Side-chain preferences of a nanobody against an actinomycete NUDIX domain-containing protein

Target sequence: MSRLDEPAPLADRRDPAEDHEEPDFAAPFSRVKIRVGALVFSGHDVALIRRDRPTGSHYTPPGGNVDHGEHLIDALHRELAEELELAPGDGSAPELCWIQDQMVTRPGPTPPPRKIHMIFRMHITPEVRARLAIVEHDELADGSTELGIIEWVNYRKAGDLPLFPLIGDAISALPAPDAPSKDPLLPPITDQNYTWV

Starting nanobody: QVQLQESGGGLVQPGGSLRLSCTASESNITFLQVGWYRQISGKERELVARINFSDDKTDYSDSVKGRFTITRDNTKNTVYLQMNSLKRGDTAVYYCNAFFLDDDDPQLIWGQGTQVTVSS

Backbone model:
């Protein structure tokens, strides 16, 4: 049996071109973050989280970032349990309704990520609704806490609200709470909005 | 520290026209929605016109539909309200309102307002 050359101790065989092939975080939007959100319907009402700030109030659906190594539906159920006290199995199986792409620049030391908002729909009974949380406490990056009010809104009025991500018109345009969603890819969010047609 | 500056208000006769402007203090801001609201003396603020930046969809209150037009300038951080065929009932303080992202954090802000007075 012929002995092949054992690898010399050339621990520094790094190819400079290989170092240039690490595109992570070098260009804007090269990283992707995924957010899940839920439209939780009780009849014609949908649950939104209202945050009241000194300059004005805004709304978000229950949801949040998908954690590293986490599947989408697991992330959704985790966020619903944390924010609404809604357990898996308390409502209908989540149905994907919309996707909204986000490519927004930001100041700071790292390039901005692309974000993919995935909006699911669920239906609950009045009995389940009566057991849900009415407030939630969100921990901010600086360690402080922000109060969110769980507000039940007639879905036809969602388009009147400052709702993020920008899905309010799509919600209010549904013919019924359980109507099939159409055109699941919504217009993206960009900071080039003056060139957006 | 984004601020909104409204301009273009003033006194006008019935049937006249005005164009209001709303300019953000920062360029390259990612607007989600920008709207014009008005406050008639003794009443709550009411929506007049709104534009979604994602698709340029516009909404108008019934009282101004066909007379007012909201637009944006692709080269500036400015939104306009063109007000035609003005009526005495349009007399109000007009406020710009912007919903936008500040480092992935949604922010809602108001301008200081500009007076529109329709009188002969």
């Amino acid at each position: 049996m012929s002995r092949l050359d054992e690898p010399a101790p050339l621990a520094d065989r790094r190819d400079p071109a290989e170092d240039h092939e690490e595109p992570d975080f070098a260009a804007p939007f090269s990283r992707v973050k995924i957010r899940v959100g839920a439209l939780v319907f009780s009849g014609h009402d949908v649950a939104l989280i209202r945050r009241d700030r000194p300059t004005g109030s805004h709304y978000t659906p229950p949801g949040g970032n998908v954690d590293h190594g986490e599947h989408l539906i697991d992330a959704l159920h985790r966020e619903l349990a944390e924010e609404l006290e809604l357990a898996p199995g308390d409502g209908s199986a989540p149905e994907l309704c919309w996707i909204q792409d986000q490519m927004v620049t930001r100041p700071g030391p790292t390039p901005p990520p692309r974000k993919i908002h995935m909006i699911f729909r669920m239906h609950i009974t009045p009995e389940v609704r009566a057991r849900l949380a009415i407030v939630e406490h969100d921990e901010l990056a600086d360690g402080s806490t922000e109060l969110g009010i769980i507000e039940w809104v007639n879905y036809r009025k969602a388009g009147d609200l400052p709702l993020f991500p920008l899905i309010g018109d799509a919600i209010s345009a549904l013919p019924a709470p359980d109507a099939p969603s159409k055109d699941p890819l919504l217009p993206p969010i960009t900071d080039q909005n003056y060139t957006w047609v | 520290q984004v601020q909104l500056q409204e301009s273009g208000g003033g006194l006008v006769q019935p049937g006249g026209s005005l164009r209001l402007s709303c300019t953000a203090s920062e360029s390259n801001i990612t607007f989600l929605q920008v709207g014009w609201y008005r406050q008639i003396s003794g009443k709550e603020r009411e929506l007049v016109a709104r534009i979604n930046f994602s698709d340029d969809k516009t909404d108008y209150s019934d009282s101004v539909k066909g007379r007012f037009t909201i637009t944006r300038d692709n080269t500036k951080n400015t939104v306009y309200l063109q007000m035609n065929s003005l009526k005495r009932g349009d007399t109000a303080v007009y406020y710009c309102n912007a919903f936008f992202l500040d480092d992935d954090d949604p922010q809602l802000i108001w301008g200081q307002g500009t007076q529109v007075t329709v009188s002969s």

The site on this NUDIX protein is made mostly of loops and strands. The binder's CDR3 covers target His58, Pro162, Leu163 and Phe164, follows Thr55 and Gly56, and forms salt bridges with Arg53, Arg106 and Lys115. CDR1, CDR2 and nearby framework residues approach the target's C-terminal tail. Numbering is sequential along each chain and follows no antibody convention. All structures and binding effects here are computed, and none has been measured.

The first mutant swaps binder Phe53 to Trp and Phe99 to Glu. Phe53, in CDR2, grazes target Tyr194 and Trp196, while Phe99, in CDR3, rests against target His58, Pro162, Leu163 and Phe164. The pair is predicted to be very harmful. No reliable binding mode emerges, perhaps because a carboxylate suits that largely nonpolar patch poorly, though either swap could be responsible.

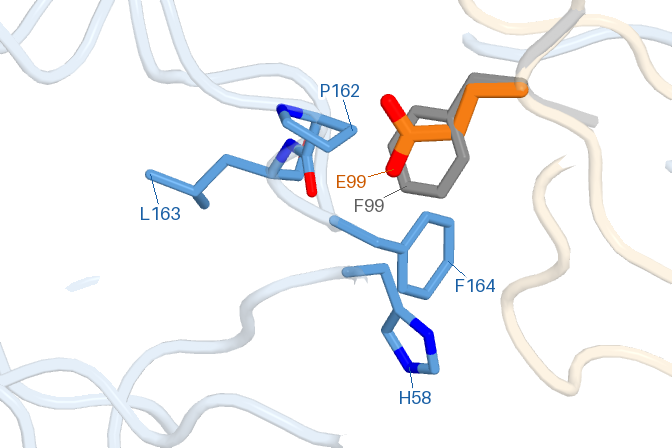
Phe99 to Glu, overlaid on the earlier pose, with the old side chain gray, the new one orange, and target His58, Pro162, Leu163 and Phe164 blue. Only one of the repeated predictions is pictured each time, with dashes for its possible hydrogen bonds; the text counts only contacts that most of the models share.

Next come Ser54 to Asn and Leu108 to Asn. Ser54, in CDR2, brushes target Leu166 and Pro188; Leu108, in CDR3, lies against target Gly56 and Pro162 and hydrogen-bonds through its backbone to Thr55. This mutant greatly underperforms the starting design in silico and cannot be placed with confidence. Loss of hydrophobic cover for Pro162 is one possible cause.

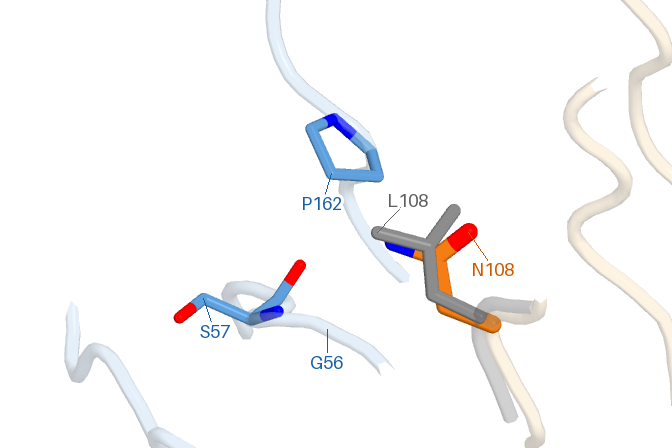
Leu108 to Asn, overlaid on the earlier pose beside target Gly56, Ser57 and Pro162.

Asp103 to Asn and Gln107 to Leu alter CDR3 residues that only skim target Arg106 and Arg53, respectively. Together they are predicted to weaken binding greatly. The modelled complex becomes uncertain, which such faint contacts do not explain.

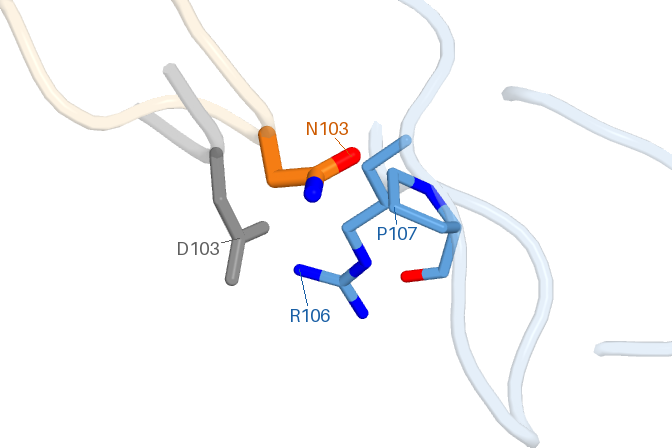
Asp103 to Asn, overlaid on the earlier pose near target Arg106 and Pro107.

Another mutant combines Leu32 to Arg with Phe99 to Tyr. Leu32, in CDR1, contacts target Phe164 and Ile189, adjoining the patch under Phe99. The predicted harm is large, and no dependable pose remains. Both swaps bring polar groups to a hydrophobic surface, where shedding their water may be costly.

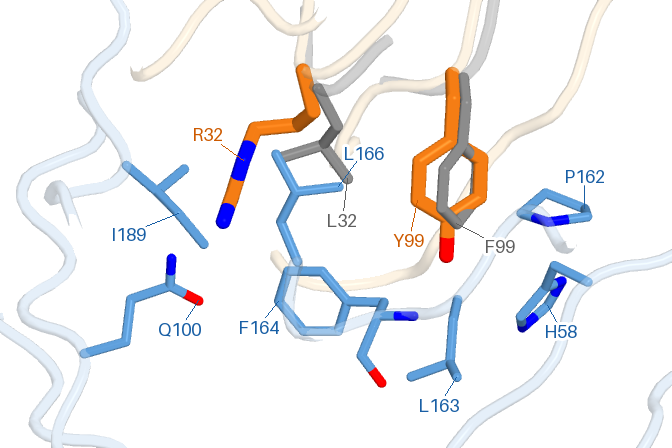
Phe99 to Tyr and Leu32 to Arg, overlaid on the earlier pose around target His58, Phe164 and Ile189.

Leu32 to Met is paired with Pro106 to Ile. Both original residues touch target Phe164, and Pro106, in CDR3, also meets His58 and makes a backbone hydrogen bond to Arg53. In silico, the mutant falls far below the starting design. Its placement is unresolved; since both replacements are nonpolar, shape or proline's rigidity may matter here.

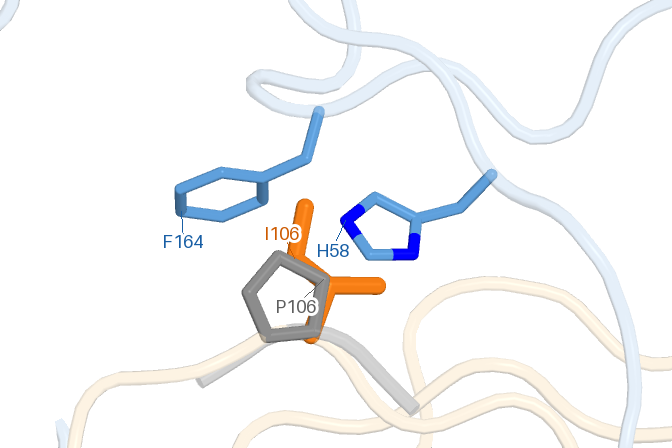
Pro106 to Ile, overlaid on the earlier pose against target His58 and Phe164.

Leu108 to Phe, on its own, enlarges the side chain lying on target Gly56 and Pro162. The swap is predicted to be very harmful. No convincing complex forms, suggesting that a rigid aromatic ring fits poorly where branched leucine sits.

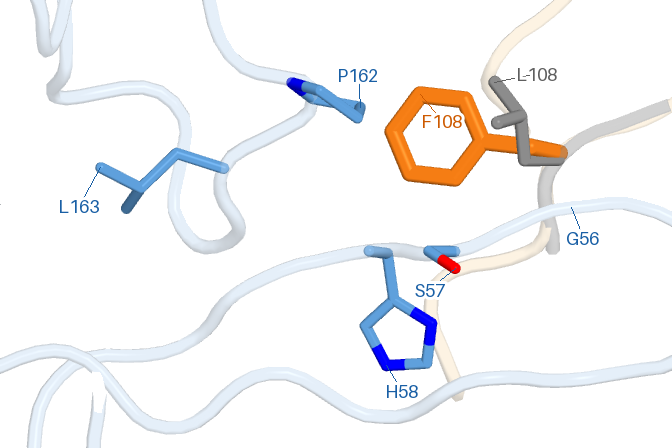
Leu108 to Phe, overlaid on the earlier pose near target Gly56, His58 and Pro162.

Ile29 to Val and Phe31 to Leu shrink two CDR1 residues that have no persistent contact with the target. This mutant outperforms the starting design in silico and becomes the best design so far, with both swaps carried forward. Leu31 now rests on target Trp196, as does binder framework Leu4, while Val29 grazes Thr195 and Trp196. The smaller side chains may make room for the tail's tryptophan, although their contributions cannot be separated.

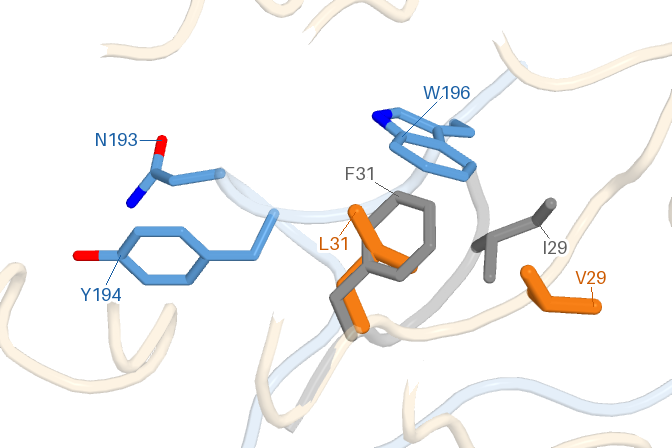
Phe31 to Leu and Ile29 to Val beside target Asn193, Tyr194 and Trp196.

On this background, Leu31 to Trp and Phe99 to Met change the residues covering target Trp196 and the Phe164 patch, respectively. Binding is predicted to weaken sharply. The model gives no trustworthy pose; crowding at the tail and loss of the ring at position 99 are both plausible causes.

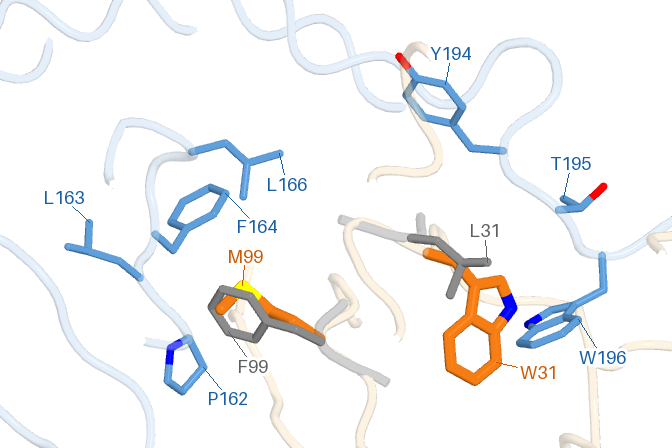
Phe99 to Met and Leu31 to Trp, with target Pro162, Phe164, Tyr194 and Trp196.

Val34 to Ile and Phe53 to Val also concern the tail. In the best design so far, CDR1 Val34 touches target Trp196, and Phe53 both lies against Tyr194 and hydrogen-bonds to it through the binder backbone. The combination underperforms severely in silico. Val53 still touches Tyr194 but lacks the hydrogen bond, Ile34 has no lasting contact, and binder Leu32 leaves target Ile189. The tail's fit seems sensitive to side-chain size.

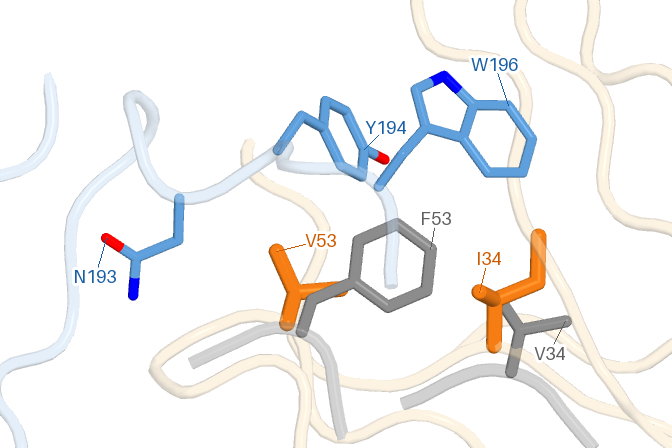
Phe53 to Val and Val34 to Ile near target Asn193, Tyr194 and Trp196.

Ser54 to Asn and Leu108 to Asn return, now alongside Val29 and Leu31. Ser54 lightly meets target Leu166, Pro187, Pro188 and Tyr194, while Leu108 retains Thr55, Gly56 and Pro162. The pair is again predicted to be very harmful. No clear binding mode appears, so the altered CDR1 apparently cannot compensate.

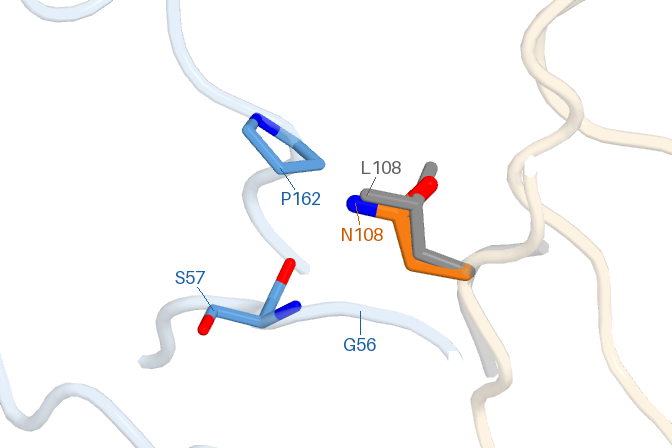
Leu108 to Asn, superposed on the earlier pose with target Gly56, Ser57 and Pro162.

Leu108 to Ser puts a small polar residue where leucine covers target Gly56 and Pro162. It underperforms the best design so far by a wide margin in silico. The backbone hydrogen bond to Thr55 survives, but the packing disappears; binder Leu4 also loses target Trp196, and binder Asp104 its hydrogen bond to Gln102. Leucine may therefore help seat the wider interface.

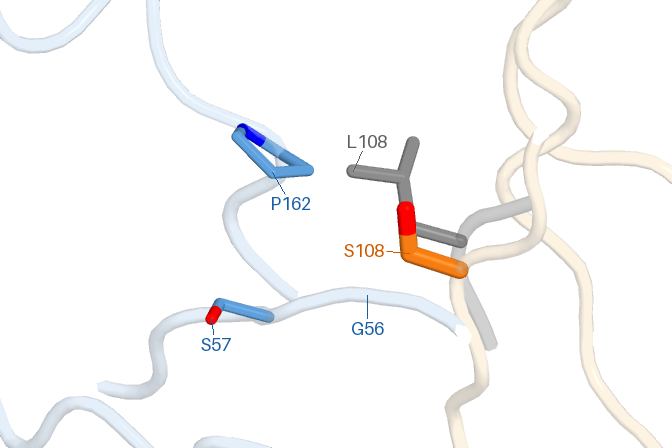
Leu108 to Ser beside target Gly56, Ser57 and Pro162.

Leu108 to Asn is then made alone, at the same contact with target Gly56 and Pro162. It is predicted to weaken binding greatly, leaving no well-defined pose. This swap could thus account for the results with Ser54 to Asn, whose own effect remains unknown. Asparagine branches like leucine, but its amide probably cannot replace the nonpolar contact.

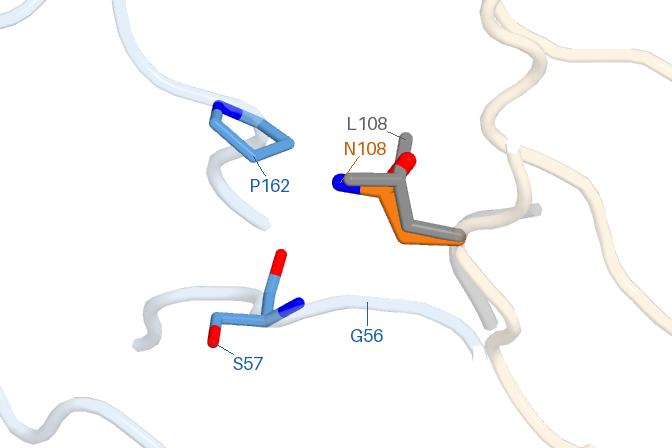
Leu108 to Asn alone, overlaid on the earlier pose by target Gly56, Ser57 and Pro162.

Phe99 to Asp replaces the ring over target His58, Pro162, Leu163 and Phe164 with a short acid. The predicted effect is strongly harmful. The nanobody adopts a different pose, in which Asp99 contacts target Arg53 and forms a salt bridge with it. That ion pair appears to be a poor exchange for covering the hydrophobic patch.

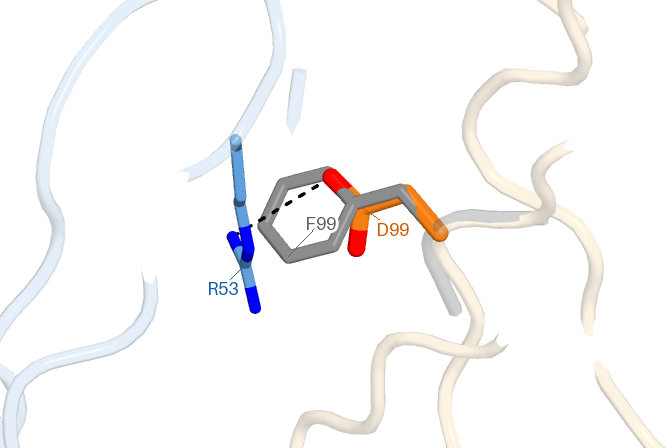
Phe99 to Asp near target Arg53, with the old binder superposed on the new pose.

Leu32 to Ala accompanies Pro106 to Ile in the next mutant. Leu32 here touches target Phe164, Leu166 and Ile189, and Pro106 meets Arg53, His58 and Phe164. The mutant underperforms heavily in silico, with no credible placement. Ile106 is shared with the earlier Met32 mutant and may contribute to both results, but neither isolates it.

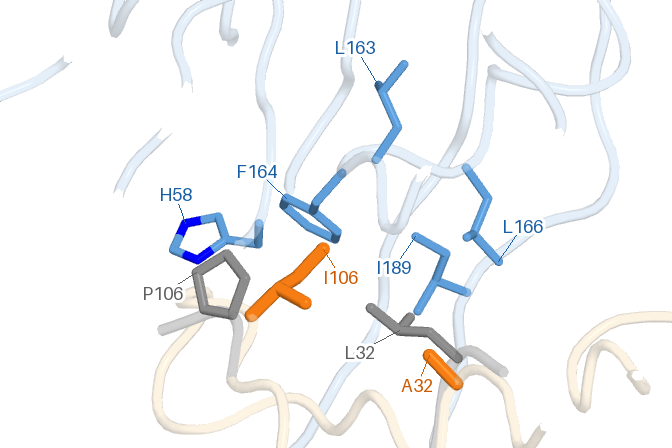
Pro106 to Ile and Leu32 to Ala, overlaid on the earlier pose around target His58, Phe164, Leu166 and Ile189.

Leu101 to Ser changes another CDR3 residue resting on target Phe164. This single swap is predicted to be very harmful. The nanobody can no longer be positioned reliably, suggesting that the hydrophobic enclosure of Phe164 depends on this leucine.

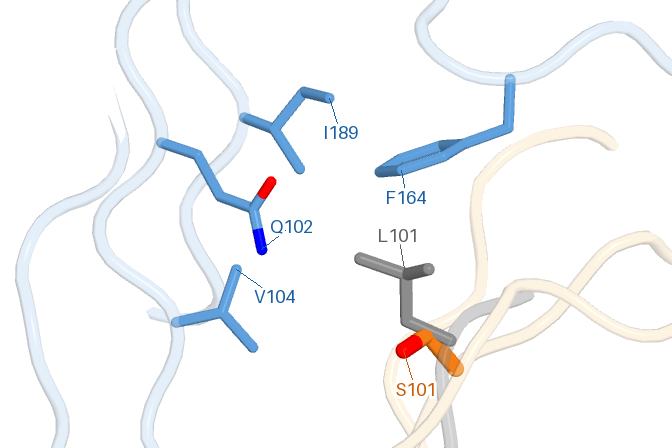
Leu101 to Ser, overlaid on the earlier pose near target Gln102, Val104, Phe164 and Ile189.

Ser27 to Met lengthens a CDR1 residue that just reaches target Trp196 and Val197. The swap is predicted to strengthen binding and is kept in the best design so far. Met27 lies against Trp196, binder Thr30 gains a hydrogen bond to Asp191, Ser54 bonds to the backbone of Thr190, and framework Thr75 meets Val197. Meanwhile, binder Leu4 and Ala24 release Trp196, and Leu32 releases Ile189. The flexible, nonpolar methionine probably helps the tail settle into a more favorable arrangement.

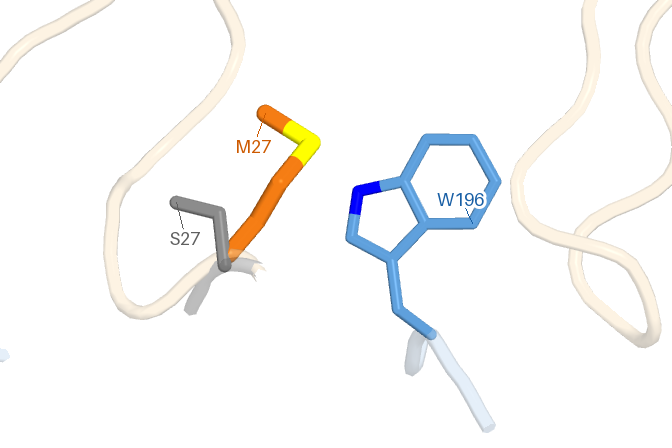
Ser27 to Met beside target Trp196.

Asn28 to Asp is combined with Leu108 to Asn. Asn28, in CDR1, has no regular target partner, whereas Leu108 now covers target Gly56, Ser57 and Pro162 and keeps its backbone bond to Thr55. In silico, the mutant greatly underperforms the best design so far. Asp28 grazes target Pro107, and Asn108 retains Thr55 and Pro162 while adding hydrogen bonds to the backbones of Gly56 and Ser57. However, the pose shifts: binder Phe53 loses target Asn193 and Tyr194, and Ser54 loses Thr190. The new bonds may come at the expense of the hold on the tail.

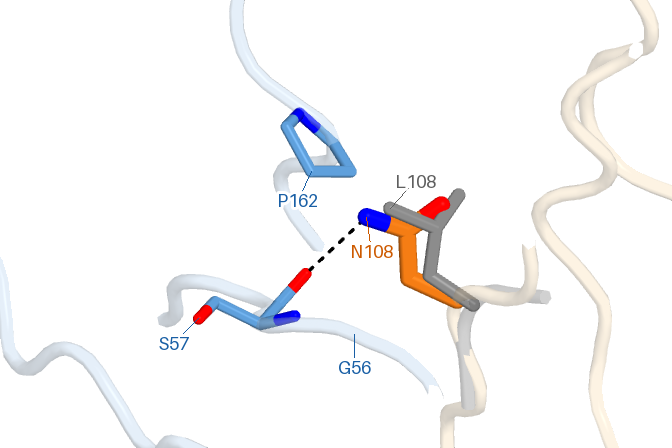
Leu108 to Asn with target Gly56, Ser57 and Pro162.

The best design overall carries Ser27 to Met, Ile29 to Val and Phe31 to Leu. It far outperforms the starting nanobody in silico, and its interface is predicted with confidence.

Final sequence: QVQLQESGGGLVQPGGSLRLSCTASEMNVTLLQVGWYRQISGKERELVARINFSDDKTDYSDSVKGRFTITRDNTKNTVYLQMNSLKRGDTAVYYCNAFFLDDDDPQLIWGQGTQVTVSS

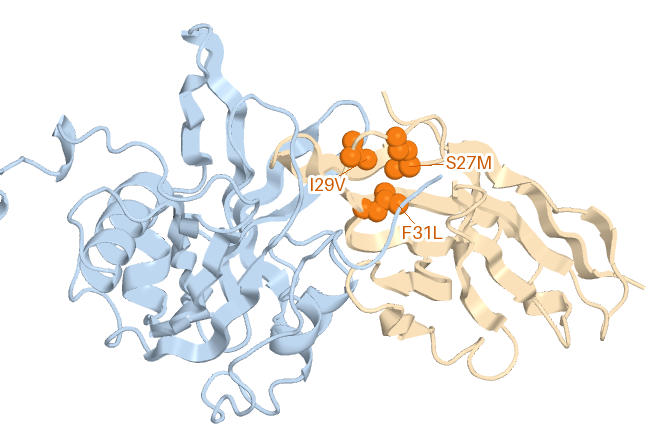
The final complex, with the target pale blue, the binder pale orange, and binder Met27, Val29 and Leu31 side chains as orange spheres.

The predictions favor a binder that holds two hydrophobic regions of this target together. Around target Phe164, they favor an aromatic Phe99 and a nonpolar Leu101, supported by Leu32 and Pro106, although the evidence for those last two comes only from paired swaps. Beside target Pro162, binder position 108 prefers leucine over phenylalanine, serine or asparagine. At the tail, they favor methionine at binder position 27 and the compact pair Val29 and Leu31 near target Trp196, with Val34 and Phe53 retained. Binder Lys57, Asp104 and Asp105 supply salt bridges to target Asp169, Lys115 and Arg53, respectively, but their importance is untested. The changes to avoid are polar or charged replacements in the hydrophobic contacts of CDR3 and extra bulk at position 108; even where such a swap gains a hydrogen bond or salt bridge, predicted binding is much weaker.